# Designing a minibinder for a Thermaceae nuclease-domain protein

The target is a Thermaceae protein containing a Phage-Barnase-EndoU-ColicinE5/D-RelE like nuclease 3 domain, and the sequence used here may be just one domain of it. The site consists mainly of beta strands and nearby loops, with a mix of hydrophobic and charged side chains.

Target sequence: MKLRSSLAIQDKIRQKHQVRLYEVAEAIRDPRRYTRRVEIEAEGTVYIIVGKTKSGRLLRVVYIAKKNGNWLKTALDAYPRDRKMYNRK

Starting binder, 65 residues: DPPPPDDDDDDPNTYTLRITFTADGPTITANDYTGATAIAYLRDWLGPDPELLRWILRIIRRRAQ

Predicted starting complex, target first:
Amino acid sequence: MKLRSSLAIQDKIRQKHQVRLYEVAEAIRDPRRYTRRVEIEAEGTVYIIVGKTKSGRLLRVVYIAKKNGNWLKTALDAYPRDRKMYNRK
Amino acid sequence: DPPPPDDDDDDPNTYTLRITFTADGPTITANDYTGATAIAYLRDWLGPDPELLRWILRIIRRRAQ
């Protein structure tokens, strides 16, 4: 899966959440990831992924899948609710 | 809206909410919620992420007018 991101999004997640793009890529590929999708008719699909980086950091990653590609919206440390869902196995 | 044929497969931990649009506004397929009820259900679904909710609601409001 190819994930696109603007410089503004990259700066935001680094400055506000201390998240790098390589961590996003690792979290998305976590085989134990927990995924919620919101399909919006004729607009695209919002993906909300809760997954672990190789260092063990649990991230919440949000991107939108559109006809022109997959676009990163944000990435940050998982909320307590996200962590609870991820740890349920 | 055709999904792209990429490496994403349905995995057992993937959950999907579908929003469609009728003359009466957005409908959530699983429970046929409409109007304010659909928005409340979407908010619970997204969790504590106000920026994401606001962004999605902007799309919904544009389509519902």
């Amino acid at each position: 899966m190819k994930l696109r991101s603007s410089l503004a999004i990259q700066d935001k997640i680094r400055q506000k959440h201390q998240v790098r793009l390589y961590e996003v890529a690792e979290a998305i590929r976590d085989p134990r990831r927990y995924t919620r999708r919101v399909e919006i008719e004729a607009e695209g699909t919002v993906y909300i992924i809760v997954g672990k980086t190789k260092s063990g950091r649990l991230l919440r990653v949000v991107y939108i899948a559109k006809k022109n590609g997959n676009w990163l919206k944000t990435a940050l440390d998982a909320y307590p609710r996200d962590r609870k869902m991820y740890n349920r196995k | 809206d055709p999904p792209p044929p990429d490496d994403d497969d349905d995995d057992p931990n993937t959950y999907t909410l579908r929003i469609t649009f009728t003359a009466d506004g957005p409908t959530i397929t699983a429970n046929d919620y409409t109007g304010a009820t659909a928005i409340a259900y979407l908010r619970d679904w997204l969790g504590p992420d106000p920026e994401l909710l606001r962004w999605i609601l902007r799309i919904i409001r544009r389509r519902a007018q």

The binder meets the site with its first strand, two helices and adjoining loops. Each candidate makes one or more swaps in the template, the best design so far. Nothing here is measured: structures and outcomes alike are computed predictions.

Candidate 1. The swap is Leu46 to Arg in the binder's first helix, where the leucine's backbone hydrogen-bonds to target Arg60. The candidate is predicted to bind worse and is dropped. It has no reliable placement on the target, but a positive charge so near Arg60 is a plausible problem.

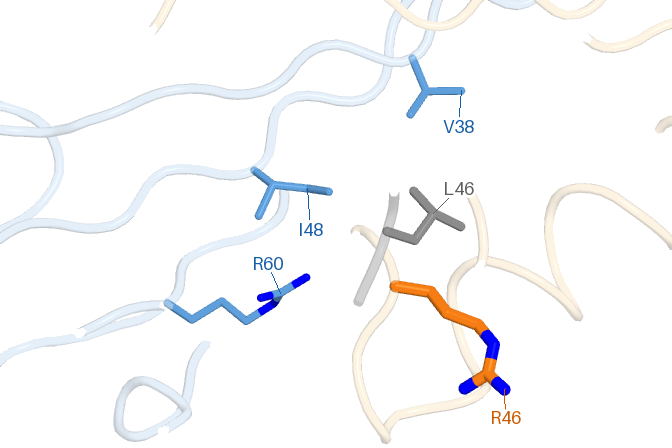
Leu46 to Arg, with the old side chain in gray, the new one in orange, and target Val38, Ile48 and Arg60 in blue. These views use one predicted model apiece and draw its polar contacts as dashes; some don't hold up in repeat predictions, and the text doesn't count them.

Candidate 2. Asp49 to Trp, Ile59 to Arg and Arg63 to Met come together. Asp49, between the helices, grazes target Val62 and Tyr79. In the second helix, Ile59 rests against target Ile40 and Glu43, while Arg63 bonds to the Glu41 backbone and forms a salt bridge with Glu43. The predicted effect is strongly negative, so the template stands. No dependable complex emerges, and no single swap can be blamed.

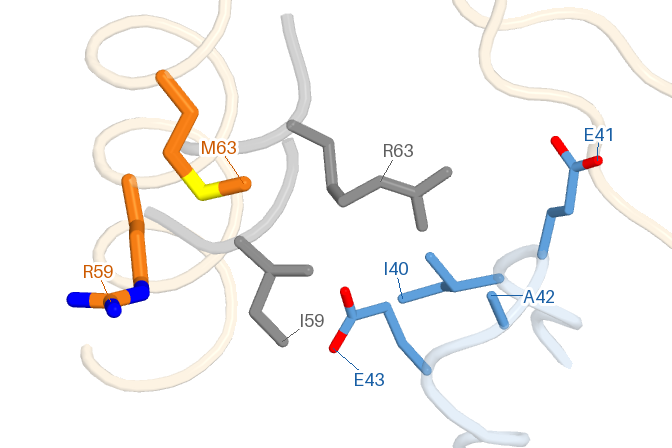
Ile59 to Arg and Arg63 to Met, overlaid on the earlier pose beside target Ile40, Glu41, Ala42 and Glu43.

Candidate 3. Leu52 to Lys changes a second-helix residue that sits against target Ile48 and Val62. This is expected to hurt badly, and leucine stays. The binder's position becomes uncertain, probably because a charged group gives up water poorly to enter a hydrophobic patch.

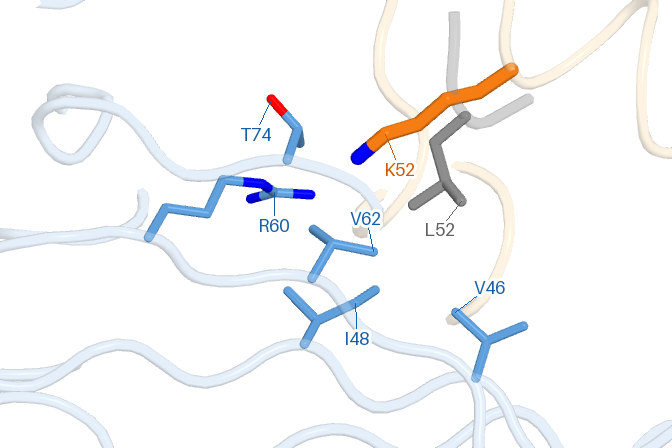
Leu52 to Lys, overlaid on the earlier pose near target Val46, Ile48, Arg60 and Val62.

Candidate 4. Leu52 to Arg alters the same contact with target Ile48 and Val62. The candidate is expected to be a much weaker binder and is set aside. Again there is no trustworthy pose. Arginine spreads its charge more widely than lysine does, but the patch seems to suit neither.

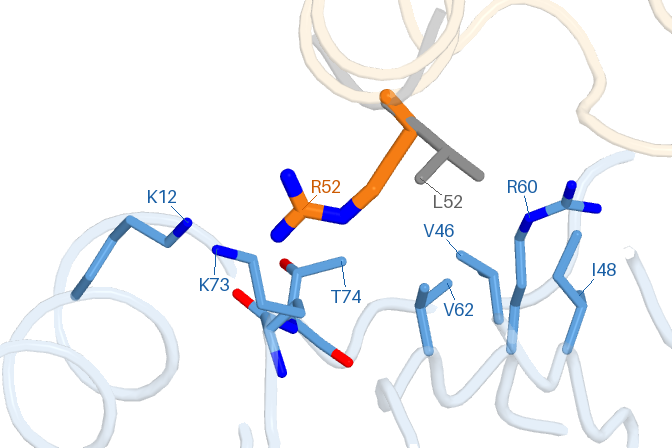
Leu52 to Arg among target residues including Lys12, Ile48, Arg60 and Val62.

Candidate 5. Trp45 to Phe changes a first-helix residue that leans on target Arg36 and hydrogen-bonds to it through the backbone. The candidate is predicted to bind far better and becomes the template. Phe45 keeps both interactions and also reaches target Arg37 and Val38, suggesting that the single ring fits more snugly along this strand. Elsewhere, binder Asp49 settles against target Tyr79, and binder Arg63 loses its salt bridge to Glu43.

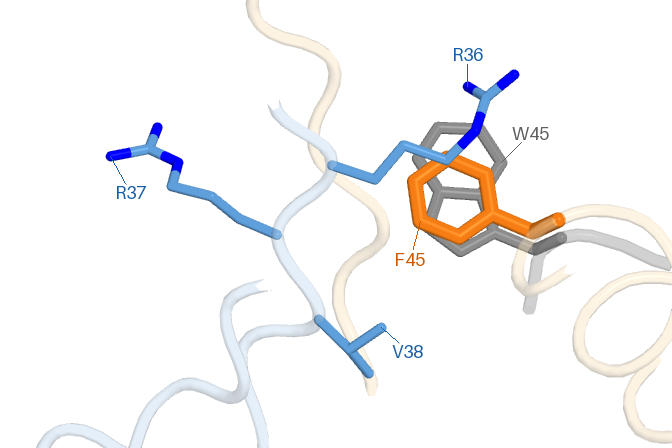
Trp45 to Phe beside target Arg36, Arg37 and Val38.

Candidate 6. The swaps are Leu17 to Val, Phe21 to Lys and Arg62 to Met. In the binder's strand, Leu17 pairs with the backbone of target Arg37 and Glu39, and Phe21 lies against Ile40 and Glu41. Arg62, in the second helix, just brushes target Glu43. Predicted binding is about unchanged, and the template stays. Val17 preserves the pairing, Met62 makes no lasting contact, and Lys21 trades ring packing for a salt bridge with Glu43. Binder Ile56 and Ile60 gain hydrophobic contacts, so gains and losses may cancel.

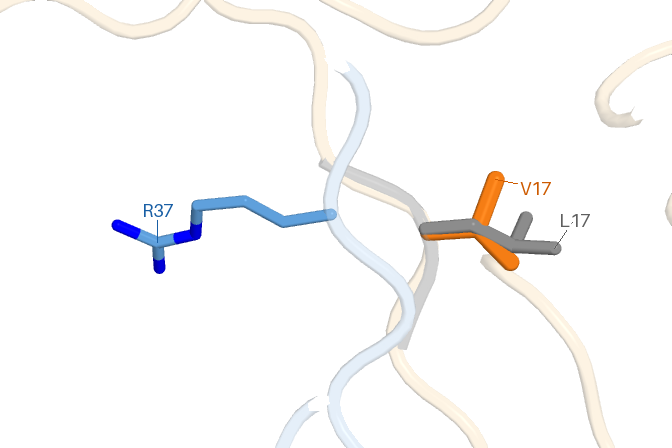
Leu17 to Val beside target Arg37.

Candidate 7. Asn13 to Asp falls in the loop before the binder's strand, where the backbone pairs with target Thr35. The swap is expected to hurt and is not kept. Yet the pairing survives, and Asp13 adds a salt bridge to target Lys89. These contacts don't explain the decline.

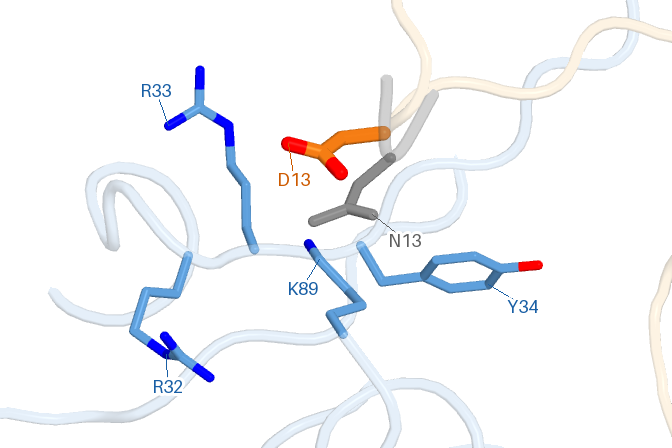
Asn13 to Asp with target Arg32, Arg33, Tyr34 and Lys89.

Candidate 8. This one combines Tyr15 to Ser, Ala30 to Arg and Asp44 to Asn. Strand residue Tyr15 touches target Tyr34 and pairs with Thr35 and Arg37. Loop residue Ala30 has no regular partner, and Asp44 in the first helix forms a salt bridge with target Arg81. The predicted effect is positive, and all three enter the template. Ser15 keeps the pairing and touches target Arg36 instead of Tyr34, Asn44 hydrogen-bonds to Arg81, and Arg30 stays off the interface. Neither the tyrosine ring nor the salt bridge appears essential, but the credit cannot be divided.

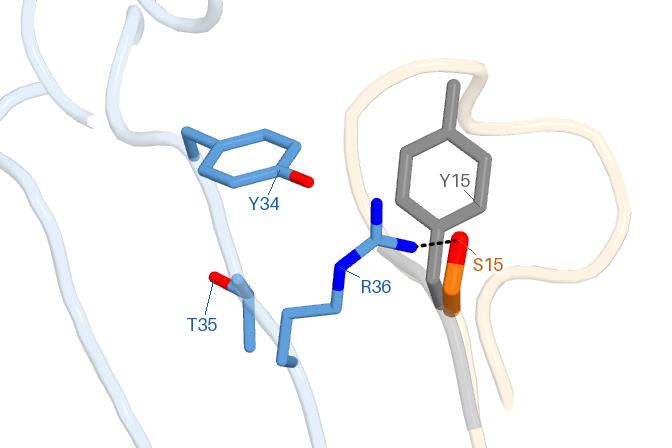
Tyr15 to Ser beside target Tyr34, Thr35 and Arg36.

Candidate 9. Arg63 to Leu replaces a residue near the binder's end that now simply rests against target Glu43. The predicted effect is neutral, so arginine remains. Leucine makes the same contact, which suggests that this template depends little on a charge here.

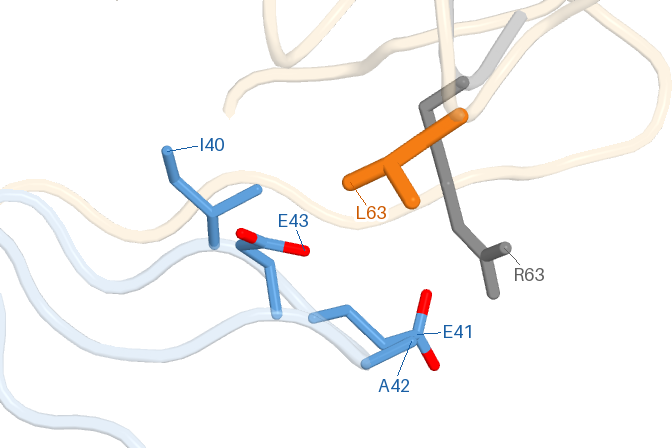
Arg63 to Leu with target Ile40, Glu41, Ala42 and Glu43.

Candidate 10. Trp55 to Tyr changes a second-helix ring that spans target Val46, Ile64 and Lys73. A weaker binder is expected, and the template keeps tryptophan. Tyrosine holds Ile64 and Lys73 but loses Val46. The smaller ring probably covers this surface less well, although binder Ile19 and Ile56 pick up contacts elsewhere.

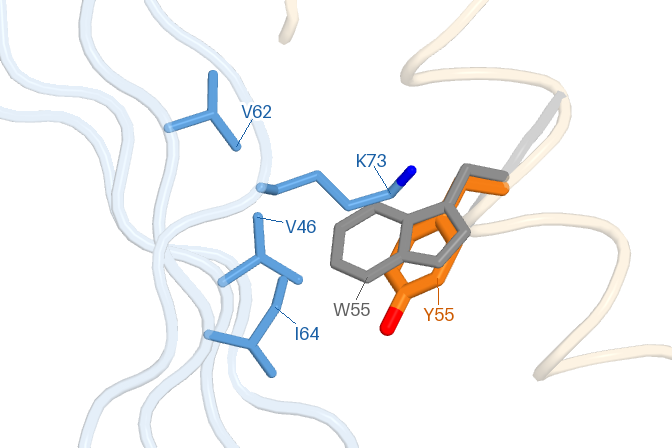
Trp55 to Tyr with target Val46, Val62, Ile64 and Lys73.

Candidate 11. Ile19 to Thr sits where the binder's strand pairs with target Glu39 and Glu41. The candidate is predicted to bind much worse and is discarded. Threonine keeps the pairing and even adds a hydrogen bond to the Glu39 backbone, but binder Phe21 loses its hold on Glu41. The hydrophobic isoleucine may help seat this end of the strand.

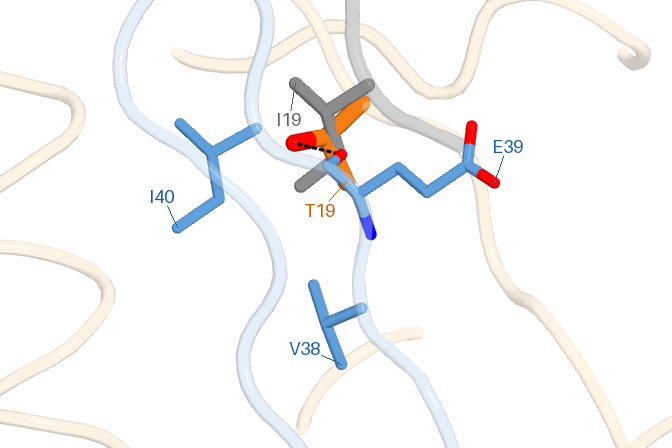
Ile19 to Thr beside target Val38, Glu39 and Ile40.

Candidate 12. Phe45 to Ile replaces the ring lying along target Arg36, Arg37 and Val38. The predicted effect is sharply negative, so Phe45 stays. Isoleucine only skims Arg36, while binder Leu42 loses target Val38 and binder Asn44 loses a hydrogen bond to Arg81. Hydrophobicity alone seems insufficient, since a short, branched side chain lacks the reach of a flat ring.

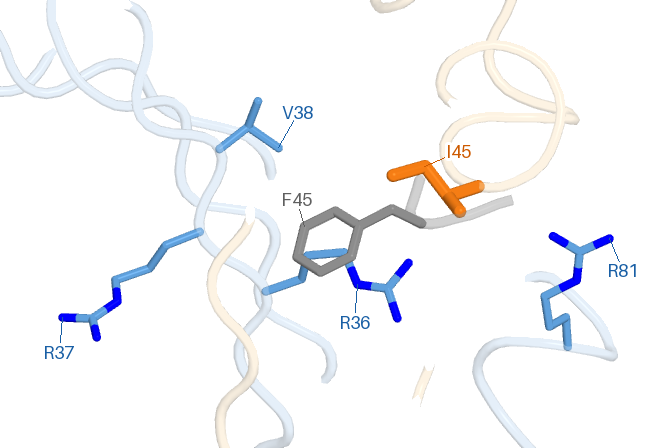
Phe45 to Ile with target Arg36, Arg37, Val38 and Arg81.

Candidate 13. Asp49 to Ile changes the loop residue that now touches target Tyr79 and forms a salt bridge with Arg60. It is expected to hurt greatly and is not adopted. The binder can no longer be placed with confidence. Leaving Arg60 without its acidic partner is a likely cause.

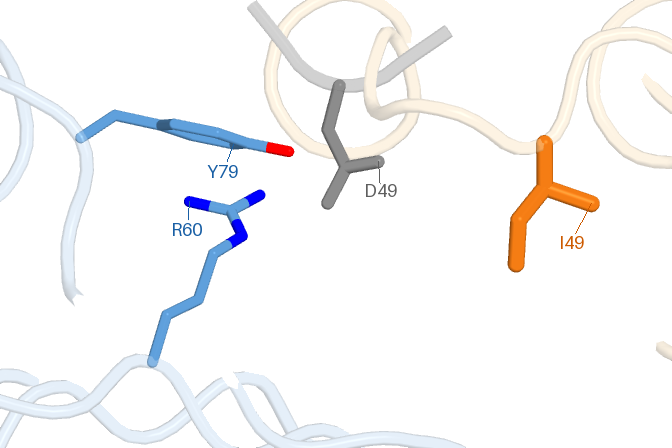
Asp49 to Ile, overlaid on the earlier pose beside target Arg60 and Tyr79.

Candidate 14. Arg63 to Phe returns to the helix position against target Glu43. The candidate is predicted to bind far worse, leaving the template as it is. Phenylalanine still touches Glu43, so the contacts offer no explanation. Since leucine is tolerated, the rigid ring is a likelier cause than the missing charge.

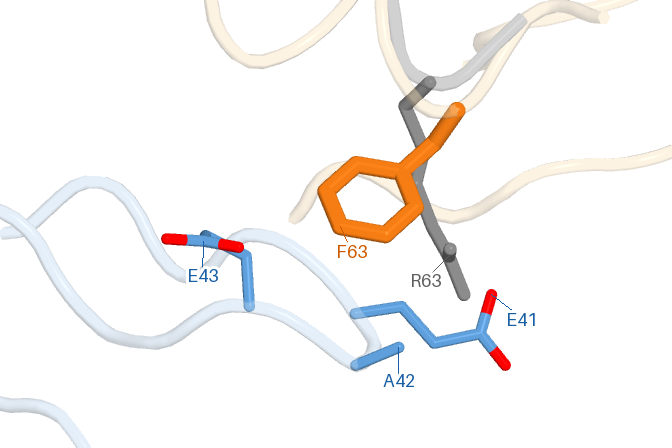
Arg63 to Phe beside target Glu41, Ala42 and Glu43.

Candidate 15. Phe21 to Tyr, Leu46 to Trp and Arg62 to Asn span the strand and both helices. Phe21 contacts target Ile40 and Glu41, the Leu46 backbone bonds to target Arg60, and Arg62 has a salt bridge with target Glu43 in this template. Together they are expected to give a much weaker binder, and none is kept. The pose is too uncertain to read. Larger rings may crowd the interface, but the effects cannot be separated.

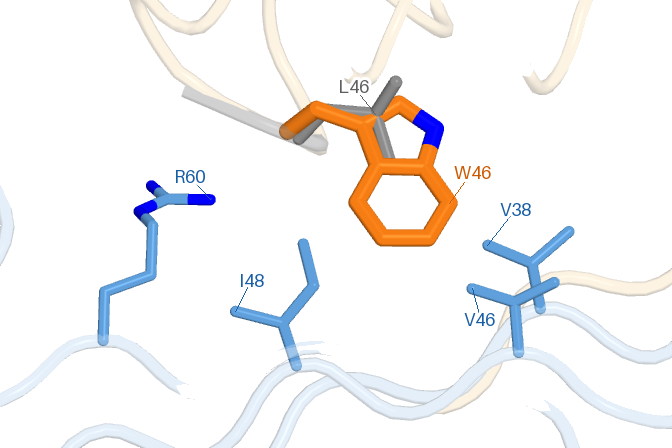
Leu46 to Trp with target Val38, Val46, Ile48 and Arg60.

Candidate 16. Ile19 to Gln revisits the strand residue paired with target Glu39 and Glu41. The predicted effect is large and negative, and isoleucine stays. Gln19 loses its grip on the target, and binder Asn13 and Phe21 lose backbone hydrogen bonds at either end of the strand. As with threonine, a polar side chain here appears to unsettle the strand.

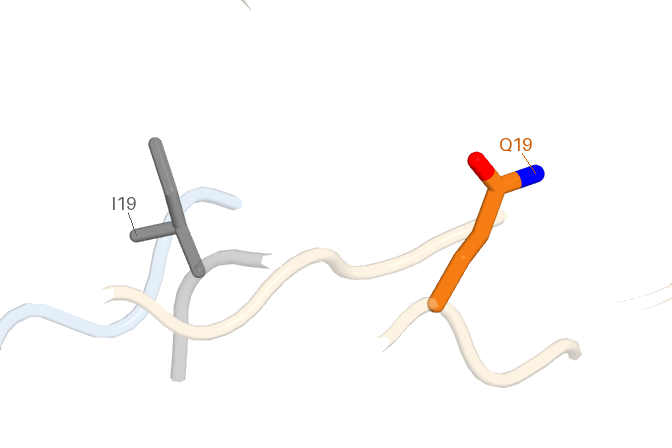
Ile19 to Gln, with the old binder overlaid on the new pose and no target residue near enough to show.

Candidate 17. Asp32 to Gly changes a binder loop residue with no consistent target contact. The swap is expected to help and joins the template. Glycine has no partner either, but binder Thr20 and Arg63 gain hydrogen bonds to target Glu41, and Arg63 meets Ala42, while binder Asn44 loses a bond to Arg81. The benefit is presumably indirect, perhaps because glycine lets the loop turn more easily.

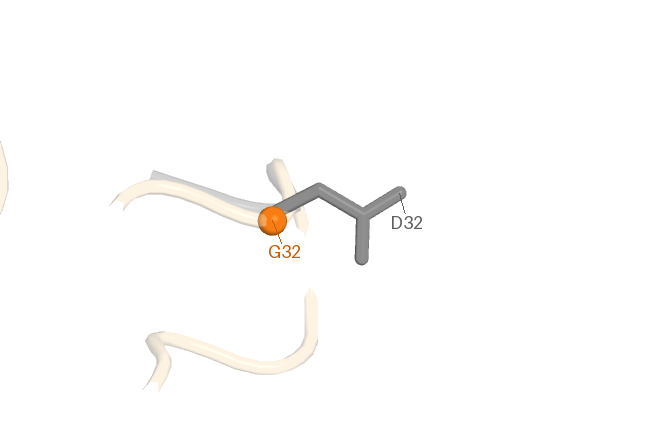
Asp32 to Gly, with no target residue close enough to draw.

Candidate 18. The swaps are Thr14 to Val, Thr29 to Ser and Trp55 to Tyr. Strand residue Thr14 touches target Thr35, loop residue Thr29 is off the interface, and Trp55 covers target Val46, Ile64 and Lys73. The candidate is predicted to bind about as well as the template, which stays. Val14 adds contact with target Arg37, Ser29 remains unengaged, and Tyr55 again misses Val46. The other swaps or the newer template may offset the cost that tyrosine has alone.

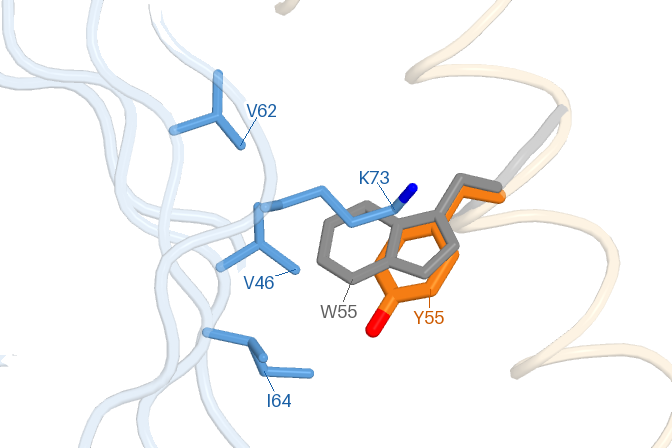
Trp55 to Tyr beside target Val46, Val62, Ile64 and Lys73.

Candidate 19. Thr14 to Val now comes with Thr34 to Pro and Arg63 to Leu. Thr14 touches target Thr35, loop residue Thr34 has no stable partner, and Arg63 bonds to the target's Glu41 backbone while contacting Ala42 and Glu43. The combination is expected to hurt and is dropped. Val14 again reaches target Arg37 and Pro34 stays clear, but Leu63 makes only glancing contacts, and binder Arg30 approaches the similarly charged target Arg36. The lost hydrogen bond or this repulsion could contribute, though no swap is isolated.

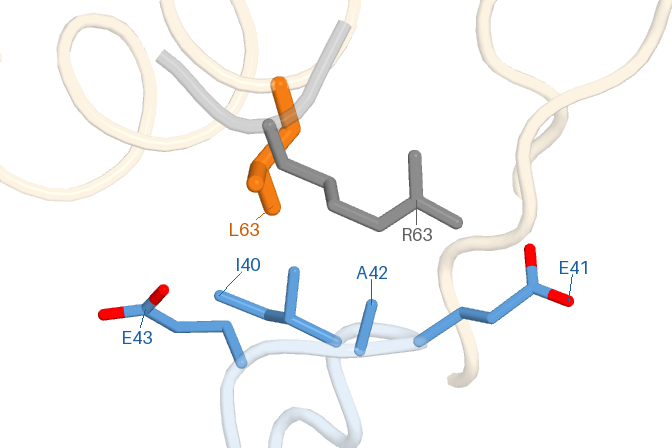
Arg63 to Leu beside target Ile40, Glu41, Ala42 and Glu43.

The best design overall is candidate 17, which is predicted to bind far better than the start and has a confidently modelled interface. It carries Tyr15 to Ser, Ala30 to Arg, Asp32 to Gly, Asp44 to Asn and Trp45 to Phe.

Final binder: DPPPPDDDDDDPNTSTLRITFTADGPTITRNGYTGATAIAYLRNFLGPDPELLRWILRIIRRRAQ

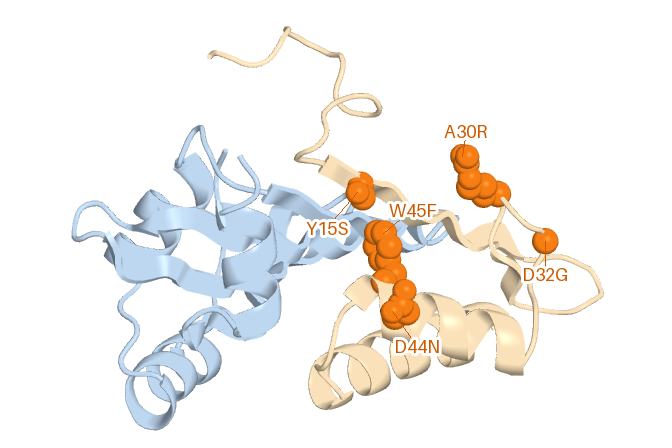
The final complex, with the target in pale blue, the binder in pale orange, and side chains that differ from the start as orange spheres.

So what does this target want? The predictions favor a binder whose residues 13, 15, 17 and 19 pair backbone to backbone with the target from Thr35 to Glu41. Side chains at binder positions 15 and 17 can vary, at least in combination with other swaps, while position 19 favors hydrophobic isoleucine over either polar replacement.

In the binder's helices, the predictions favor hydrophobic side chains of a particular shape. Phe45, against target Arg36, Arg37 and Val38, does far better than tryptophan or isoleucine. Leu52 suits target Ile48 and Val62, and Trp55 is the safer choice across Val46, Ile64 and Lys73. In the binder's loops, acidic Asp49 complements target Arg60, and Gly32 is expected to help from outside the interface.

The predictions argue against a positive charge at binder position 46 or 52, a hydrophobic replacement for Asp49, and phenylalanine at 63. They also caution against judging a swap by one new bond: Asp13 and Thr19 each add one, and both are predicted to bind worse.